# Fitting a two-helix minibinder to homologous-pairing protein 2

Let's begin with the surface our binder covers: a long helix, a shorter one beyond it, and the loops that follow, where aromatic and aliphatic side chains lie among charged ones. It belongs to the homologous-pairing protein 2 homolog from Syrphini. Every structure here is computed, and every effect on binding is a model's judgment of the interface, not a measurement.

Target sequence: MAKPDVSKEVLSLLQEGNKPYSVNEVFEKCGKEYGKAAVQKALDSLLFREKIVEKAFGKQKIYFIRQSSYDPKEVKSELQMLTQKKALSDSSLKTKQDKIRELETKLKSFSAIPSLDALEAEKKNLQESVDELTVKLDNIRAKQGVKISSEDIKKVEKRHAKYLSVYRKRKRICTDMIDAILEGYPKSKKILIQDIGLETDEAAGFTPPK

Starting binder: NKKKKKKKKKKIILKLIMKFLKQIYEFNKEERKFLKSNDFDEEEEKEMEEYIKKSDFLIKIVFKLLYIYKNI

Predicted starting complex, target first:
């Protein structure tokens, strides 16, 4: 039979109860097997090891688990940390709620999409319209086919390339001028563009060819 | 006093540069319309050449103003 550790049992009782006990109460609850003297020795050992506190209450002595000395600064710091953690959780919850709302709106817009049968019918109608317009276009080209040659197409392409090249060169010059102003300008490039009131190609949705 | 006069002059020159640069961009706006359309007649091409000519003239002016601005 393994020898029980009286100190361990007494400490466990005081921890679990978390209230004052007299020697008699400790003896009654866990120490009957060992005797009162053994219980008192266990209490004295725990007192020496600073695991428990003894206090005189009248003519009796009471024993309880050593209460942690709550430093007001540590309690305040812990409260501050928990408050911050709660704020972060609340922010994360709001972000997720906003995301759910966004996805629900997207889902509703998908439900507004016509059925597959309706889409097939619309596709067929549009294809028929494209085919009809294509025939009309071919008829117009046939009536004017001698006027629109491969050479004429190449001339239009060359003209477009010429003016595109001029535009691209001028845009580069303007960008260099903006950069030159920016060297002495106390604000950012974006603010400078706004101050002048310029519309960039990007803002106009124009993507110049290479 | 001399410093204050120089600062006012630099500010006036900068305003002129910005005004002309904006005008060049307004001409670029018209050129974008032309570039989006591949089908234009002789009159439209002459109009495009006019925008290019005006823009080139303003670019020369802005170059001169930038030189003055940077050397004040």
């Amino acid at each position: 039979m393994a020898k029980p550790d009286v100190s361990k049992e007494v400490l466990s009782l005081l921890q679990e109860g978390n209230k004052p006990y007299s020697v008699n109460e400790v003896f009654e609850k866990c120490g009957k097997e060992y005797g009162k003297a053994a219980v008192q020795k266990a209490l004295d050992s725990l007192l020496f090891r600073e695991k428990i506190v003894e206090k005189a209450f009248g003519k009796q002595k009471i024993y309880f688990i050593r209460q942690s000395s709550y430093d007001p600064k540590e309690v305040k710091s812990e409260l501050q940390m928990l408050t911050q953690k709660k704020a972060l959780s609340d922010s994360s919850l709001k972000t997720k709620q906003d995301k759910i709302r966004e996805l629900e709106t997207k889902l509703k817009s998908f439900s507004a999409i016509p059925s597959l049968d309706a889409l097939e019918a619309e596709k067929k109608n549009l294809q028929e319209s494209v085919d009809e317009l294509t025939v009309k276009l071919d008829n117009i080209r046939a009536k004017q086919g001698v006027k629109i040659s491969s050479e004429d197409i190449k001339k239009v392409e060359k003209r477009h390339a010429k003016y595109l090249s001029v535009y691209r060169k001028r845009k580069r010059i303007c960008t260099d001028m903006i950069d030159a102003i920016l060297e002495g300008y106390p604000k950012s490039k974006k603010i400078l563009i706004q101050d002048i009131g310029l519309e960039t190609d990007e803002a106009a949705g124009f993507t110049p060819p290479k | 006093n001399k410093k204050k006069k120089k600062k006012k002059k630099k500010k006036i020159i900068l305003k002129l540069i910005m005004k002309f640069l904006k005008q060049i961009y307004e001409f670029n706006k018209e050129e974008r319309k032309f570039l989006k359309s591949n089908d234009f007649d002789e009159e439209e091409e002459k109009e495009m050449e006019e925008y290019i000519k005006k823009s080139d003239f303003l670019i020369k002016i802005v170059f001169k103003l930038l030189y003055i601005y940077k050397n004040i």

The binder has 72 residues, and every target residue we meet is numbered above 140. Each trial modifies the best design so far, the incumbent, and is compared with it.

## 1. Ile59→Phe

We start in the binder's second helix, where Ile59 rests against the target's Arg170, Ile173 and Met177.

Phenylalanine is predicted to be neutral, so the starting design stays. The ring keeps those partners and adds Cys174, while the binder's Asp56 loses its salt bridge to Arg170. There seems to be room for a larger hydrophobe, but little reward.

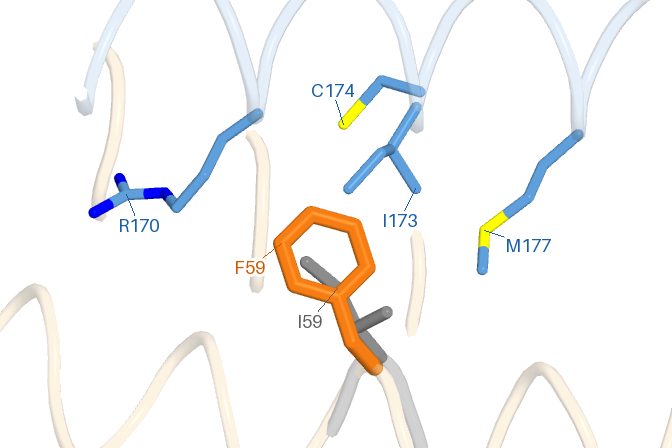
Ile59→Phe beside Arg170, Ile173, Cys174 and Met177, with the old side chain gray, the new one orange and target residues blue. Here and below, any dashes link polar atoms that lie close in one sampled model; the text follows the consensus of the predictions, so the two can differ.

## 2. Leu35→Ile, Asp56→Met, Leu66→Tyr

Leu35 nestles among Tyr163, Leu164, Tyr167 and Phe206, its backbone hydrogen-bonded to His160. Asp56 pairs with Arg170, and Leu66 touches Met177.

The calculation has no real preference, and we keep the incumbent. Ile35 adds Pro209, Met56 trades the salt bridge for packing, and Tyr66 extends to Ala180 and Ile181. Contacts lost elsewhere, including binder Ile17 with Ile181, may offset these additions.

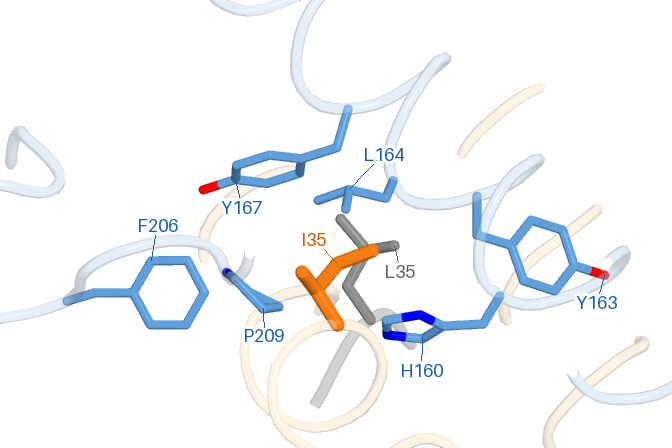
Leu35→Ile with the target's His160, Tyr163, Leu164, Tyr167, Phe206 and Pro209.

## 3. Met18→Gly, Tyr25→His, Glu31→Asp

In the first helix, Met18 touches Ile196, while Tyr25 lies against Cys174, Ile178 and Leu198. Glu31 leans on Tyr167 and pairs with Arg170.

The modelled interface deteriorates sharply, and the binder shifts position. Gly18 hardly reaches Ile196, and Asp31 keeps only its salt bridge. His25 leaves Cys174 and Ile178, keeping Leu198 and bonding to the Glu199 backbone. Lost nonpolar packing is a plausible cause, though we cannot blame any single substitution.

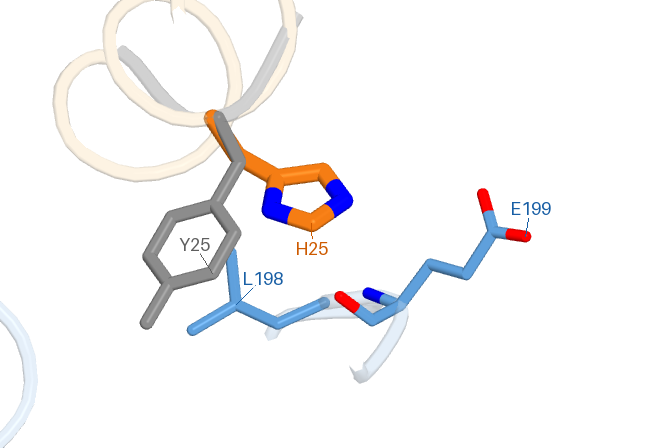
Tyr25→His near Leu198 and Glu199, with the old binder laid onto the new pose.

## 4. Lys22→Pro

Lys22, also in the first helix, only grazes Ile196, Gly197 and Leu198.

The result is a large predicted loss. Pro22 actually settles against Ile196 and Leu198, so its contacts do not explain this. Proline lacks a backbone amide hydrogen and probably strains the helix.

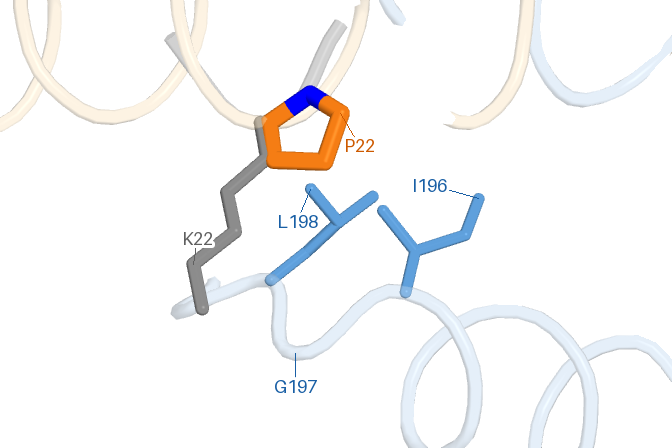
Lys22→Pro beside the target's Ile196, Gly197 and Leu198.

## 5. Asp39→Phe, Met48→Phe, Asp56→Tyr

Asp39 sits in the binder's connecting loop with no lasting target contact. Met48 touches Tyr163, and Asp56 forms its salt bridge with Arg170.

This set is favored by the calculation and becomes the incumbent. Phe48 lies against Tyr163, Tyr56 lies against Arg170, and Phe39 still has no steady partner. Rings pair well with other rings and with arginine's flat, charged end, which may explain the gain, but the credit belongs to the set.

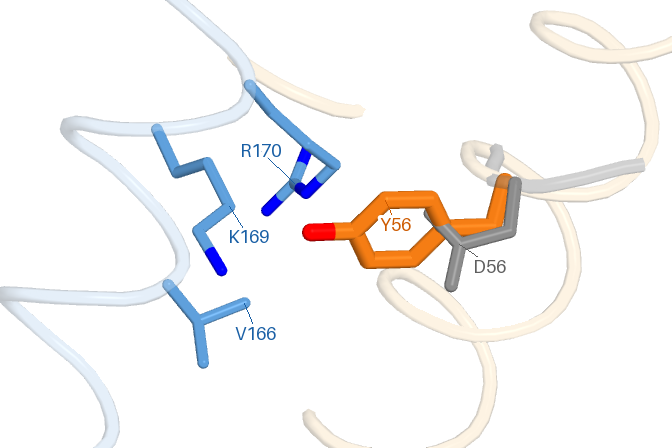
Asp56→Tyr with the target's Val166, Lys169 and Arg170.

## 6. Met18→Val

In our new incumbent, Met18 rests on Asp195 and Ile196.

Valine is predicted to be deleterious, and methionine stays. Val18 touches only Ile196, and the binder's Lys22 loses a hydrogen bond to the Gly197 backbone. A short, branched side chain may reach less well and is also a poorer helix former.

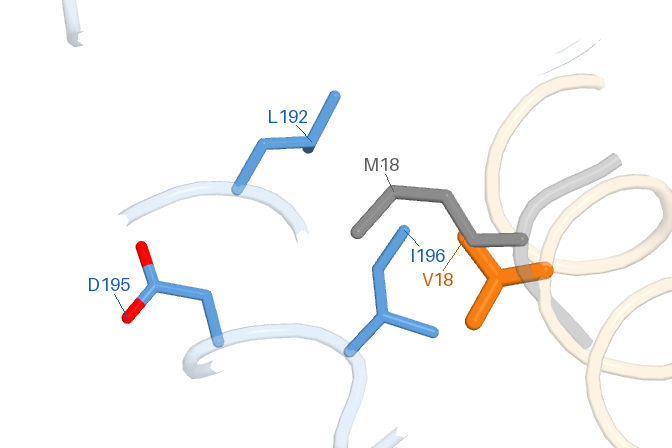
Met18→Val near the target's Leu192, Asp195 and Ile196.

## 7. Leu14→His, Phe48→Trp, Glu49→Asp

Leu14 meets Tyr185. Phe48 and Glu49 both lie against Tyr163, and the glutamate also hydrogen-bonds to it.

Here we get a predicted loss. His14 has no persistent partner, Trp48 scarcely brushes Tyr163, and Asp49 keeps the hydrogen bond without the packing. Looser contact at either target tyrosine could be responsible.

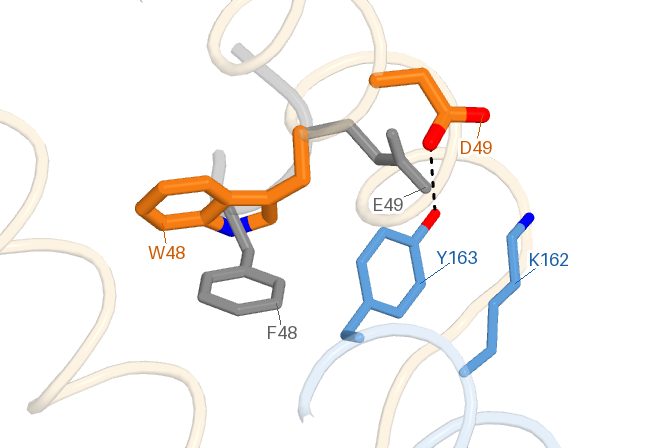
Glu49→Asp and Phe48→Trp with the target's Lys162 and Tyr163.

## 8. Tyr25→Leu, Glu45→Val, Tyr56→Leu

Tyr25 spans Cys174, Ile178 and Leu198, and Tyr56 covers Arg170. Glu45 makes a salt bridge to Arg159 and both touches and hydrogen-bonds to Tyr163.

The combination is strongly disfavored by the calculation. Leu25 loses Ile178, Val45 touches its partners without either polar bond, and Leu56 stays on Arg170. Aliphatic side chains apparently cannot replace everything here, but their separate costs are unresolved.

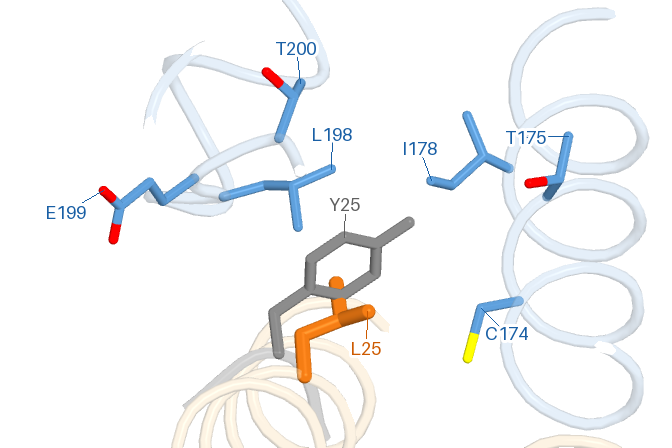
Tyr25→Leu among Cys174, Thr175, Ile178, Leu198, Glu199 and Thr200.

## 9. Asn28→Thr

Asn28, in the first helix, touches Tyr167 and hydrogen-bonds to Arg170.

The modelled interface is essentially unchanged, so asparagine remains. Thr28 keeps Tyr167 and turns to Lys171 for packing and a hydrogen bond. One small polar residue seems to serve about as well as the other.

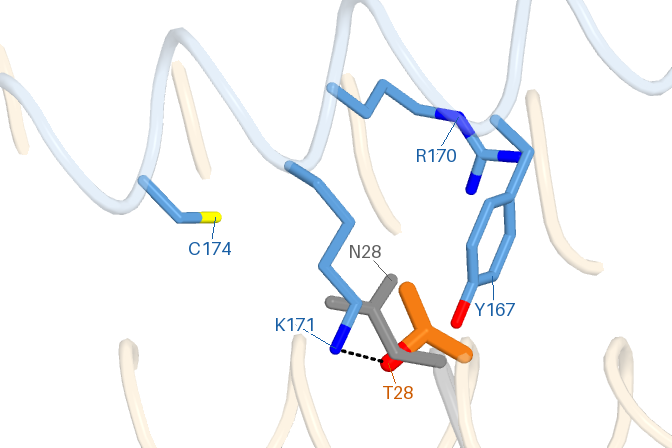
Asn28→Thr with the target's Tyr167, Arg170, Lys171 and Cys174.

## 10. Phe39→Ile

Back in the binder's loop, Phe39 has no consistent partner on the target.

Isoleucine is predicted to be neutral and is not adopted. It only skims Lys143, suggesting that a ring at this peripheral position contributes little.

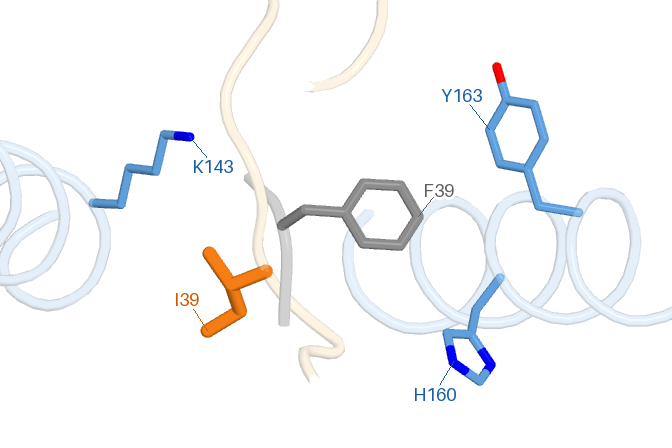
Phe39→Ile with the target's Lys143, His160 and Tyr163.

## 11. Val62→Arg

Val62, in the second helix, sits against the target's Met177.

Arginine brings a large predicted loss. It still touches Met177 but finds no salt bridge, and the binder's Tyr56 comes away from Arg170. The likely difficulty is an unpaired charge on a nonpolar patch.

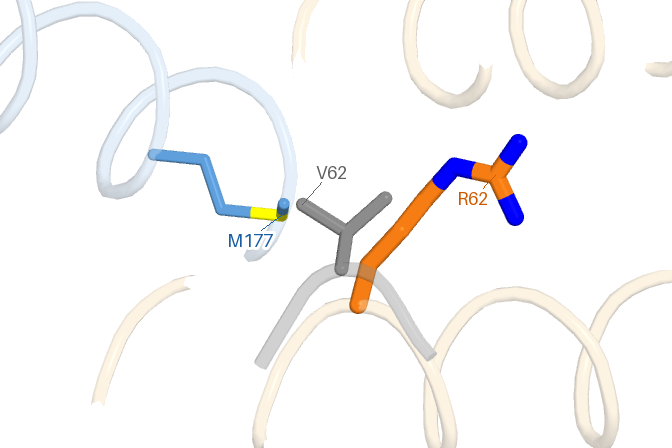
Val62→Arg beside the target's Met177.

## 12. Val62→Phe

We take the same valine, resting on Met177, and try a ring.

The calculation finds little difference, and valine stays. Phe62 reaches both Met177 and Ile181, while the binder's Leu66 loses Met177. Since this bulk is tolerated, arginine's problem was probably charge rather than size.

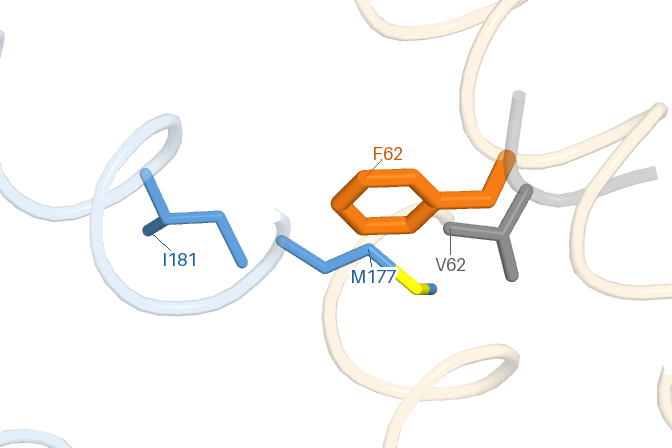
Val62→Phe with the target's Met177 and Ile181.

## 13. Lys22→Arg, Tyr25→Ile, Tyr56→Met

Lys22 hydrogen-bonds to the Gly197 backbone. Tyr25 contacts Cys174, Ile178 and Leu198, and Tyr56 contacts Arg170.

Together these substitutions are predicted to be strongly deleterious. Arg22 forms a salt bridge and a hydrogen bond with Asp195, and Met56 remains on Arg170. Ile25 keeps Leu198 and picks up Ile196, but abandons Cys174 and Ile178. Suspicion gathers around position 25, although it has never changed alone.

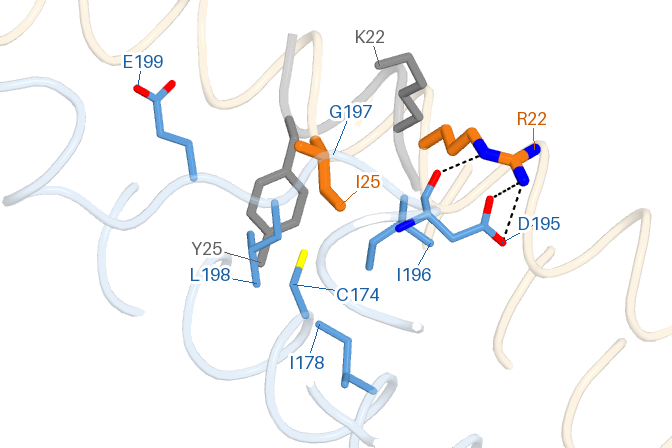
Tyr25→Ile and Lys22→Arg with Cys174, Ile178 and the stretch from Asp195 to Glu199.

## 14. Asn28→Phe

We return to Asn28, which rests on Tyr167 and hydrogen-bonds to Arg170.

The modelled interface improves, giving us a new incumbent. Phe28 gives up the hydrogen bond and lies against Tyr167, Arg170, Lys171 and Cys174. The stems of arginine and lysine are hydrocarbon, and a ring probably fills the space between them better than asparagine or threonine.

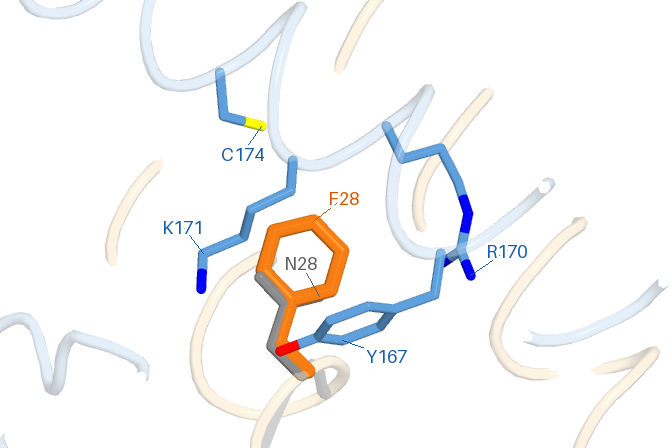
Asn28→Phe among the target's Tyr167, Arg170, Lys171 and Cys174.

## 15. Tyr25→Leu

With Phe28 in place, Tyr25 touches Lys171 as well as Cys174, Ile178 and Leu198.

Leucine alone produces a large predicted loss, so tyrosine stays. Leu25 contacts just Ile196 and Leu198. Every replacement tried here loses Ile178, which suggests that tyrosine's long, flat side chain is needed to bridge the target's helix and loop.

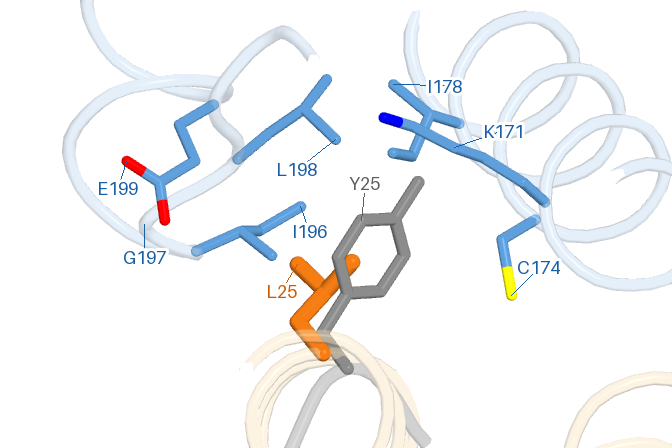
Tyr25→Leu with Lys171, Cys174, Ile178 and the stretch from Ile196 to Glu199.

## 16. Met18→Lys, Lys29→Arg, Glu42→Asp

Met18 lies on Asp195 and Ile196, Lys29 barely reaches Glu199, and Glu42 has no stable target contact.

The set is predicted to be neutral, and the incumbent stands. Lys18 retains Ile196, while Arg29 and Asp42 form salt bridges with Glu199 and Arg159, respectively. Lysine's long stem may stand in for methionine better than valine does, or the new bridges may mask a cost.

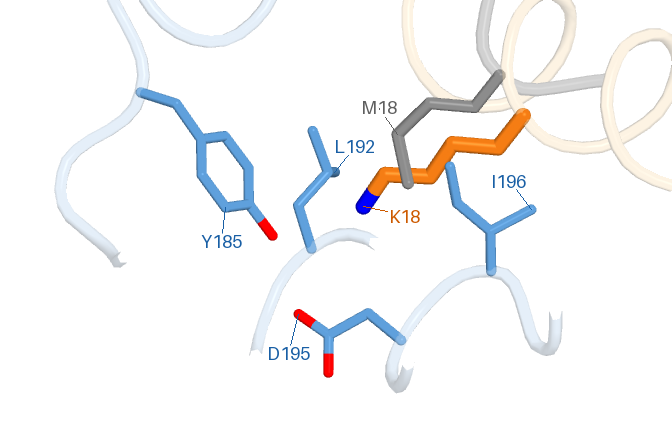
Met18→Lys near the target's Tyr185, Leu192, Asp195 and Ile196.

## What this target wants

The best design comes from trial 14 and carries Asn28→Phe, Asp39→Phe, Met48→Phe and Asp56→Tyr. It is favored over the start, and its interface is predicted with confidence.

Final binder: NKKKKKKKKKKIILKLIMKFLKQIYEFFKEERKFLKSNFFDEEEEKEFEEYIKKSYFLIKIVFKLLYIYKNI

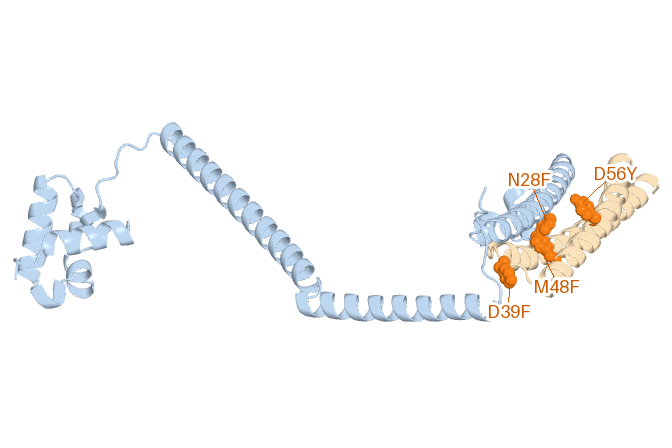
The final complex, with the target pale blue, the binder pale orange and the side chains that differ from the start as orange spheres.

The predictions most clearly favor two rings on the binder's first helix: Tyr25, spanning the target's Cys174, Ile178 and Leu198, and Phe28, between Tyr167, Arg170, Lys171 and Cys174. They also favor the set that places Phe48 on Tyr163 and Tyr56 on Arg170, though neither is tested alone.

Around that core, the modelled interface uses a hydrophobe at binder position 35 near Tyr163 and Phe206, a long side chain at 18 against Ile196, and nonpolar residues at 59, 62 and 66 along Met177. Binder Glu31, Arg32 and Glu45 pair with target Arg170, Glu199 and Arg159, respectively, although their individual worth is unknown.

The calculations argue against a smaller side chain at 25, proline at 22, valine at 18 and arginine at 62. Extra bulk at 59 or 62 brings no predicted gain, nor does the set that adds salt bridges from 29 and 42. What they favor is an intact pair of helices with well-placed aromatic side chains against the target's long helix.